Helical minibinder recognition of a quorum-sensing-regulated virulence factor

A tyrosine near the C-terminus marks one end of the binding site on this target, a quorum-sensing-regulated virulence factor from unclassified Caudoviricetes. From that ring, a helical surface runs back past leucine, methionine and isoleucine side chains to a patch of alanines beside an aspartate. An 88-residue minibinder lays two helices along it. All structures and binding effects described here are computed, and none has been measured.

Target sequence: MALCKYSLKDKMLIGKYKHHTIQDAIDINPSYVDWLRVHAKNNFEIDEIAEAYLVDRLALFAISNMNKHLNNKNIKYKKK

Starting binder: SLEELRKILRRALKGLMRNVKKLDELEKKLEKIEEQLEEADEEGLEELEEEKEKVYDDIQDLIKKLMEQLAELKEIVEEIREAEEEQQ

Computed backbone of the complex, before any changes:
Amino acid sequence: MALCKYSLKDKMLIGKYKHHTIQDAIDINPSYVDWLRVHAKNNFEIDEIAEAYLVDRLALFAISNMNKHLNNKNIKYKKK
Amino acid sequence: SLEELRKILRRALKGLMRNVKKLDELEKKLEKIEEQLEEADEEGLEELEEEKEKVYDDIQDLIKKLMEQLAELKEIVEEIREAEEEQQ
Repeated sequence: MALCKYSLKDKMLIGKYKHHTIQDAIDINPSYVDWLRVHAKNNFEIDEIAEAYLVDRLALFAISNMNKHLNNKNIKYKKK
Repeated sequence: SLEELRKILRRALKGLMRNVKKLDELEKKLEKIEEQLEEADEEGLEELEEEKEKVYDDIQDLIKKLMEQLAELKEIVEEIREAEEEQQ
């Protein structure tokens, strides 16, 4: 099978979000899609538009999850 | 340009995630030192306390670095959003 780059509107053919669009999978769990891109790259490639969407969503997830997490750790390990 | 900004964003994300993993590793090391302190005899205590203090300082430094990296990431995301609006 020739490898095709998936667009945001294409459906996932394998994995956890089989039959969801690439966009839906990224919206739900961008870290999983990024993992697939790295570890299954011979069978899973996304086009440049989808990559930009993924990177944006990864950044938003990191900001959302990490801001609170780091504040809590800053309190936990505050200087005496 | 959006293309250049997204390359910068990807690089910043990789750096942030690398340091998040390093923080996790340091916290596990601290936990192990604390377990060793509970079981240490008098001969081992001073060395373990010195190691604990060093790891604790490293954790504090890394948290500060991570907060700086997160602030940078927020700025890049805002720049991309502004650039997308101008592209219209």

Each trial applies one or more script-chosen edits to the incumbent, the best design so far, which at first is the starting binder. Edits always refer to binder positions.

Trial 1. R6S/L9R/L23F/L66M replaces Arg6, which touches target Ala52 and forms a salt bridge with target Asp56, and three leucines: Leu9 on target Val55 and Ala59, Leu23 on target Lys73, and Leu66 on target Leu70. This variant is predicted to bind about as well as the incumbent and is set aside. Ser6 makes no lasting contact, but Arg9 takes up the bridge to target Asp56 and hydrogen-bonds to the backbone of target Ala52. Phe23 adds contact with target Tyr77, and Met66 stays on target Leu70. The new arginine may compensate for the lost one.

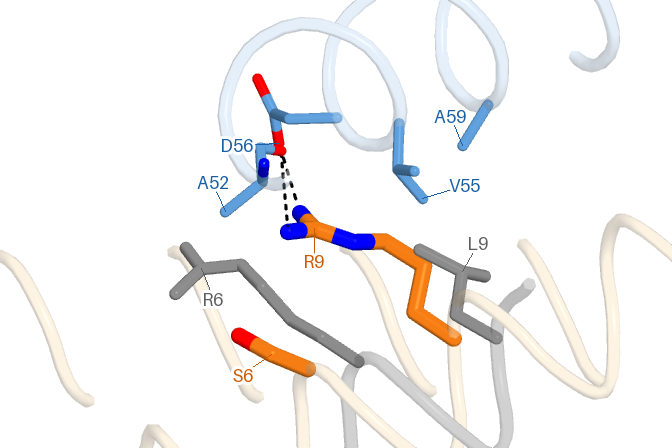
L9R and R6S beside target Ala52, Val55, Asp56 and Ala59, with old side chains gray, new ones orange and target residues blue. Throughout, dashed lines are the polar contacts of just the one model drawn; the text goes by what most predictions agree on, which may be fewer bonds.

Trial 2. Q60H changes a glutamine that rests against target Tyr77 and hydrogen-bonds to its backbone. The prediction classes the mutant as roughly affinity-neutral, and the incumbent stays. His60 keeps the hydrogen bond but leans on target Lys79, while binder Lys64 gains a hydrogen bond to target Asn74. The exchange appears to be an even one.

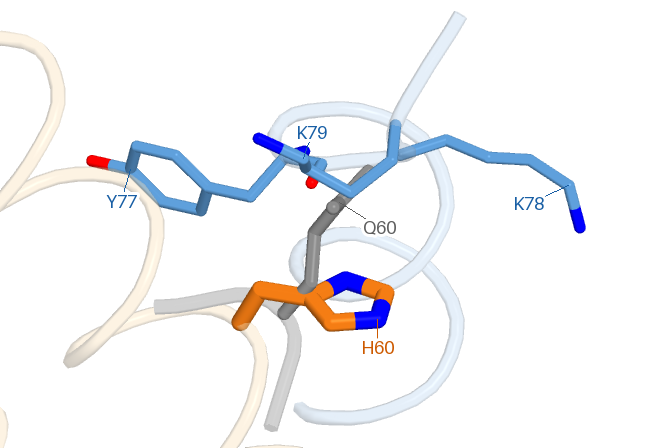
Q60H with target Tyr77, Lys78 and Lys79.

Trial 3. R6Q/Y56F/L66F/L73R alters the arginine paired with target Asp56, along with Tyr56 on target Tyr77, Leu66 on target Leu70, and Leu73 on target Ala59 and Ile63. The computed verdict is reduced binding, and the edits are dropped. The variant cannot be placed reliably on the target, so its contacts are unknown. Losing a salt bridge or putting charge against a nonpolar patch could each hurt, but no edit can be singled out.

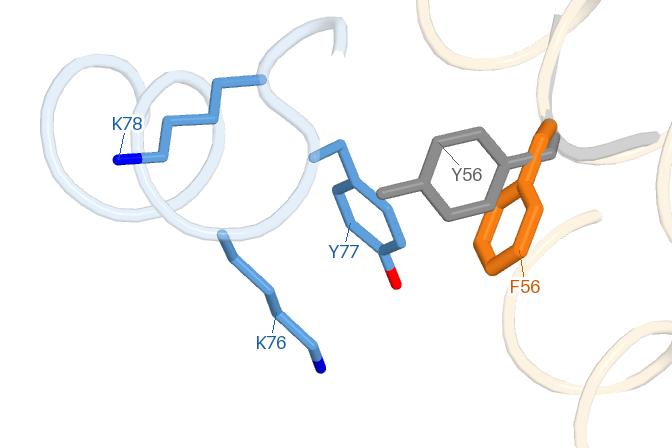
Y56F near target Lys76, Tyr77 and Lys78, with the variant superimposed on the earlier design's pose.

Trial 4. R81Q replaces an arginine that only grazes target Leu60. The substitution is predicted to be about neutral for affinity and is not kept. Gln81 is just as peripheral, which probably explains the indifference. Contacts appearing elsewhere, from binder Leu16 to target Met66 and from binder Leu70 to target Leu70, bring no evident benefit.

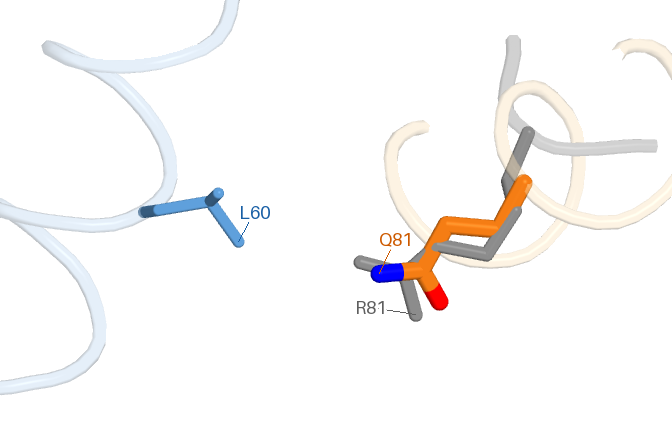
R81Q beside target Leu60.

Trial 5. E50A trims a glutamate that has no persistent contact with the target. Modelled binding strength seems level with that of the incumbent, which remains. Ala50 also finds no partner, suggesting that the position lies outside the working interface.

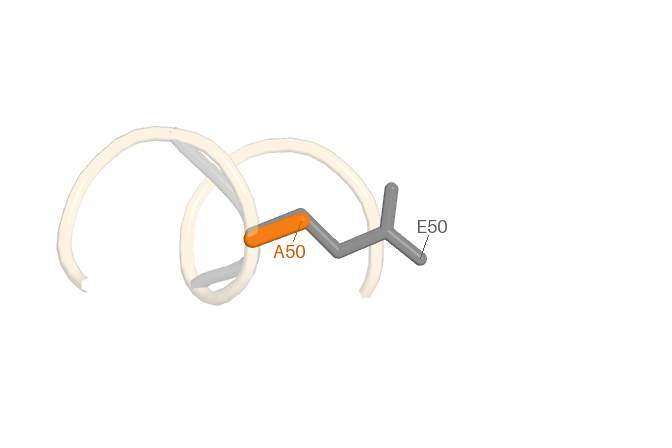
E50A, with the old binder superimposed on the new pose and no target residue near enough to draw.

Trial 6. L70Y puts an aromatic ring in place of binder Leu70, which sits among target Ile63, Met66 and Asn67. The variant is predicted to bind worse and is discarded. Tyr70 touches the same residues, so the contacts alone do not explain the loss. A larger, flatter side chain with a polar tip may fit this spot less comfortably.

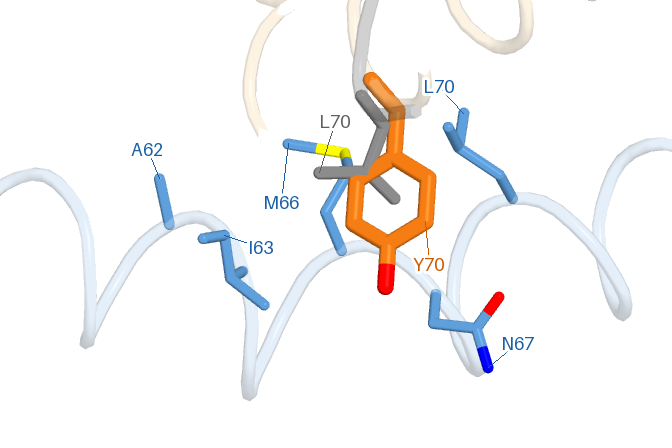
L70Y among target Ala62, Ile63, Met66, Asn67 and Leu70.

Trial 7. E84K reverses the charge of binder Glu84, which lies near the likewise negative target Asp56. The mutant is classed as affinity-enhancing in the prediction and becomes the incumbent. Lys84 forms a salt bridge with that aspartate, while binder Arg6 gains contact with target Val55 and binder Leu70 with target Leu70. The likely reason for the gain is that one edit both removes a repulsion and supplies an attraction.

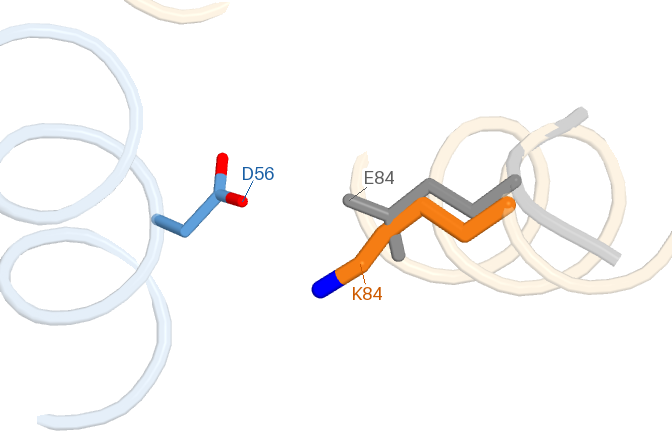
E84K beside target Asp56.

Trial 8. Q60H is now made on the Lys84 design, where Gln60 hydrogen-bonds to the backbone of target Tyr77. The verdict is essentially unchanged predicted binding, and glutamine stays. This time His60 gives up the hydrogen bond and rests on target Lys79. That bond seems to be either of modest value or easily offset.

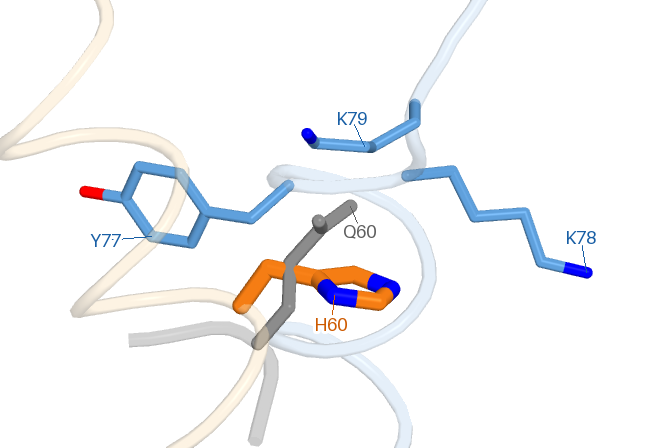
Q60H near target Tyr77, Lys78 and Lys79.

Trial 9. M67P places proline in the binder's second helix, where Met67 lies across target Leu70, Asn71 and Asn74. The substitution is predicted to reduce affinity and is not adopted. Pro67 reaches only target Leu70, which in turn loses contact with binder Leu70. Proline is short and lacks the amide hydrogen that a helix uses, so lost reach and backbone strain may both contribute.

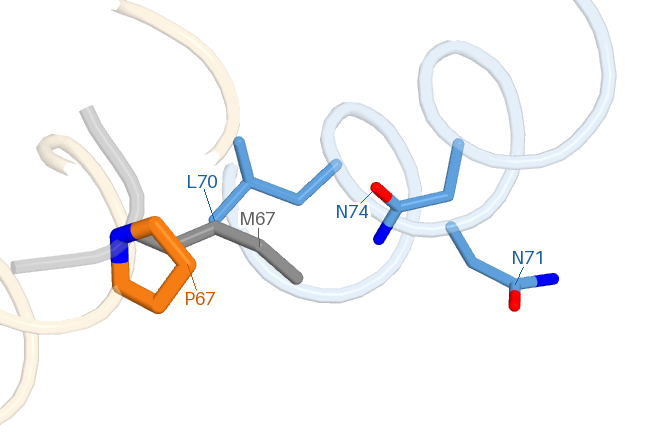
M67P with target Leu70, Asn71 and Asn74.

Trial 10. L70A shortens binder Leu70, which in the incumbent meets target Ile63, Met66, Asn67 and Leu70. Computed binding strength seems far lower than for the incumbent, which is retained. Ala70 merely brushes target Ile63 and Asn67. Binder Met67 also loses target Asn74, and binder Val77 loses target Ile63. A methyl group presumably leaves a gap in the middle of the interface and loosens the packing on either side.

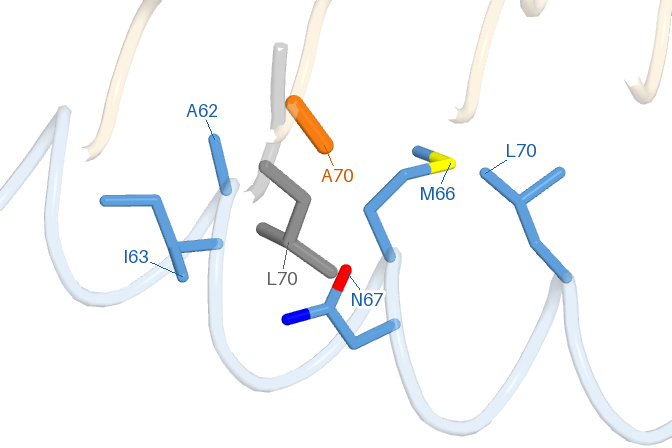
L70A among target Ala62, Ile63, Met66, Asn67 and Leu70.

Trial 11. L70P exchanges the same leucine, with the same target neighbours, for proline. The variant is expected to bind far worse, and the leucine is kept. Pro70 holds on to target Met66 and Asn67 but loses target Ile63 and Leu70, while binder Arg6 and Arg10 both leave target Val55. Such distant losses suggest that a distorted helix shifts the seating of the binder, adding to the cost of the missing leucine.

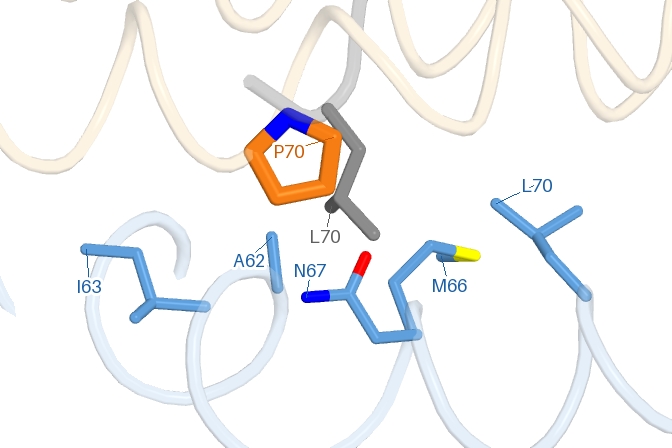
L70P among target Ala62, Ile63, Met66, Asn67 and Leu70.

Trial 12. D57N neutralizes an aspartate with no regular partner on the target. Its predicted class is approximately affinity-neutral, so the incumbent stands. Asn57 is equally unengaged. As at binder position 50, removing a negative charge seems to matter little when the side chain has no target contact.

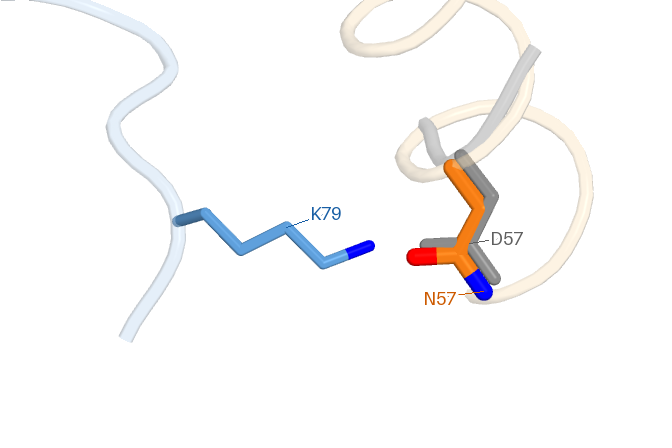
D57N with target Lys79.

Trial 13. L16M/V20Y/E27D/Q60H edits both helices. Leu16 skims target Ala62, Val20 rests on target Met66, Glu27 pairs with target Lys73 and hydrogen-bonds to target Tyr77, and Gln60 bonds to that tyrosine's backbone. The computed verdict is improved binding, and all four edits pass into the new incumbent. Met16 and Tyr20 both lie against target Met66, with Tyr20 also reaching target His69. Asp27 and His60 preserve the polar links, and binder Leu30 meets target Tyr77. Binder Ile63 and Met67, however, leave target Asn74, and the two Leu70 residues part. Fuller coverage around target Met66 is a plausible cause, since Q60H alone made little difference earlier, but the individual shares are unresolved.

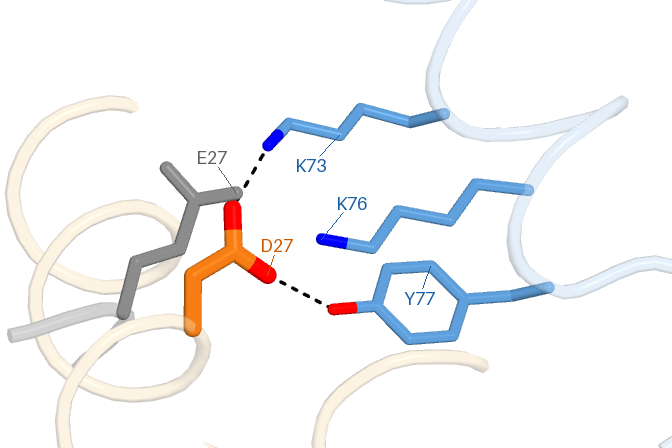
E27D with target Lys73, Lys76 and Tyr77.

Trial 14. L66Y replaces binder Leu66, which lies against target Leu70. The substitution is predicted to reduce affinity greatly and is rejected. Tyr66 touches target Met66 as well as target Leu70, but binder Tyr20 loses its hold on that methionine, and binder Lys74 loses a hydrogen bond to target Asn67. The ring may be crowding a space that is already filled.

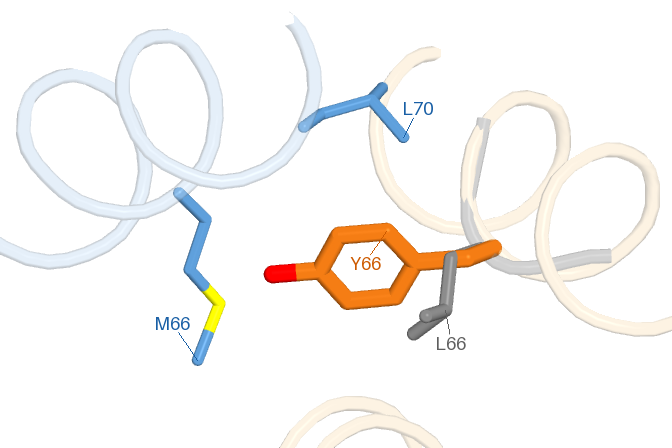
L66Y beside target Met66 and Leu70.

Trial 15. L66F swaps the same leucine, still on target Leu70, for phenylalanine. Predicted binding strength seems far below that of the incumbent, which stays. Phe66 also reaches target Met66 and Leu70, and no contact is lost elsewhere, so the contacts do not account for the drop. The parallel with tyrosine points to the bulk and rigidity of the ring more than to a hydroxyl. This would fit the tolerance of flexible methionine among the edits of trial 1.

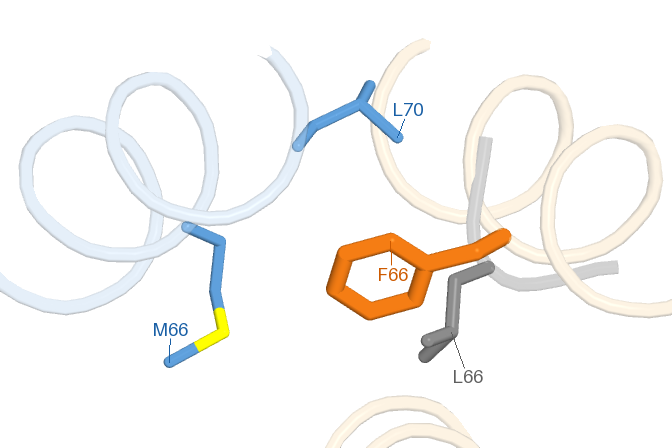
L66F beside target Met66 and Leu70.

Trial 16. L23D/D27G/L73N/K84Y changes Leu23 on target Lys73, Asp27 with its polar links to target Lys73 and Tyr77, Leu73 on target Ile63, and Lys84 with its bridge to target Asp56. This variant is modelled to bind far worse, and none of the edits is kept. No dependable bound arrangement emerges. Two leucines turn polar, charge partners disappear and glycine may weaken the first helix, any of which could contribute.

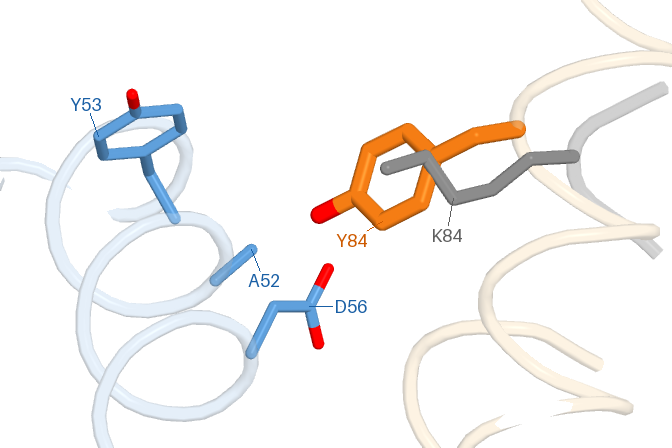
K84Y near target Ala52, Tyr53 and Asp56, with the variant superimposed on the earlier design's pose.

Trial 17. L13M replaces a leucine that sits on target Leu58 and Ala59. The prediction classes this mutant as affinity-enhancing, and it becomes the incumbent. Met13 keeps those neighbours and extends to target Ala62, which binder Met16 now also contacts. Small alanine side chains leave room on a helix surface, and the longer, unbranched methionine probably fills it better than leucine does.

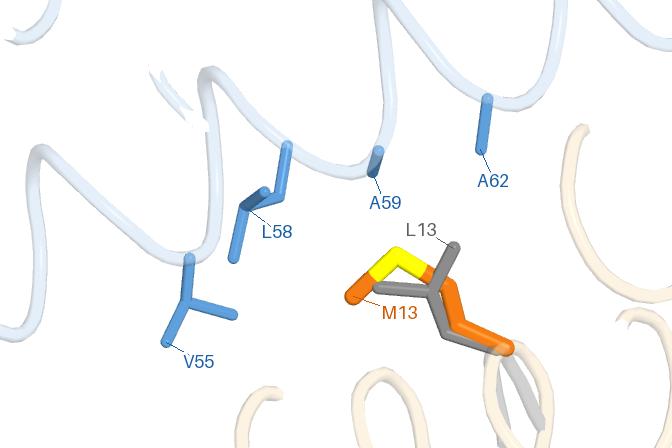
L13M with target Val55, Leu58, Ala59 and Ala62.

Trial 18. L70P is applied to the Met13 design, in which binder Leu70 nestles against target Ile63, Met66 and Asn67. The verdict is sharply reduced predicted binding, and the incumbent is unchanged. The variant's position on the target is too uncertain to assign contacts. The edits adopted since trial 11 apparently cannot make up for the lost leucine and a probably disturbed helix.

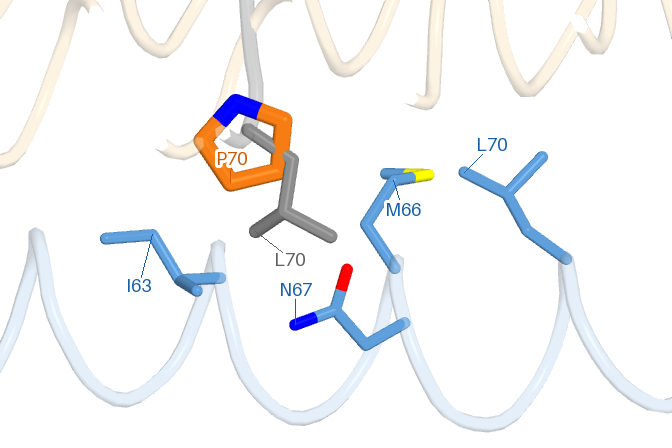
L70P with target Ile63, Met66, Asn67 and Leu70.

Trial 19. R6E reverses the charge of binder Arg6, which lies along target Ala52 and Val55 and bridges to target Asp56. The substitution is predicted to lower affinity by a wide margin, and arginine stays. Glu6 still touches target Ala52 but sets a negative charge beside target Asp56. Binder Met13 loses target Ala62, while binder His60 gains contact with target Tyr77. Attraction has probably become repulsion, the reverse of trial 7, and there is no Arg9 to take over as in trial 1.

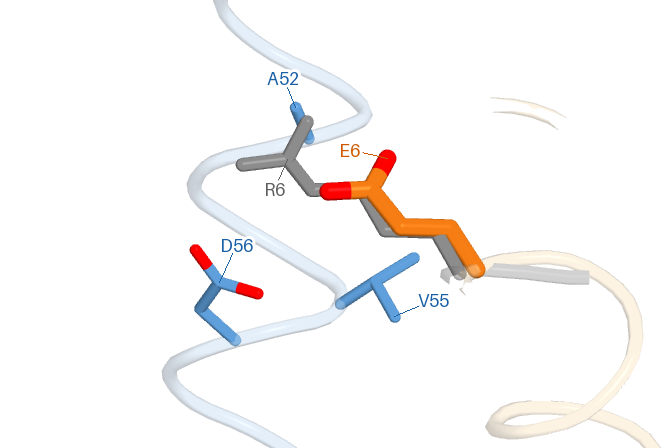
R6E beside target Ala52, Val55 and Asp56.

The best design overall is the incumbent from trial 17, carrying L13M/L16M/V20Y/E27D/Q60H/E84K. It is predicted to bind far better than the starting binder, and its interface is modelled with confidence.

Final binder: SLEELRKILRRAMKGMMRNYKKLDELDKKLEKIEEQLEEADEEGLEELEEEKEKVYDDIHDLIKKLMEQLAELKEIVEEIREAKEEQQ

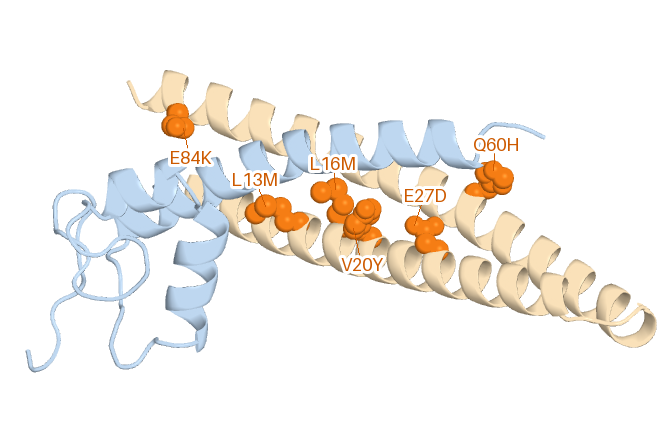
The whole final complex, with the target pale blue, the binder pale orange and side chains that differ from the start shown as orange spheres.

At one end of the site, the predictions favor positive charge around target Asp56, supplied by binder Arg6 and Lys84. Binder Arg10 also pairs with target Asp34 and Glu51, although it lies near target Arg37 and its worth is untested. Over the adjoining alanines they favor a long, flexible nonpolar side chain, with Met13 supported by a single edit. Binder Met16 and Tyr20, which cover target Met66, are supported only as part of a group.

In the middle, the predictions favor leucine at binder positions 66 and 70, facing the nonpolar ridge of target Ile63, Met66 and Leu70. At the far end, the best model surrounds target Tyr77 with binder Leu30, Tyr56, Ile59 and Ile63, and an acid at binder position 27 links that tyrosine and target Lys73. None of those positions is edited alone. Binder position 60 accepts glutamine or histidine, and the edits at 50, 57 and 81 change little.

The changes to avoid, on these predictions, are acidic side chains next to target Asp56, aromatic rings at binder position 66, tyrosine or alanine at binder position 70, and proline at positions 67 or 70 of the binder's second helix.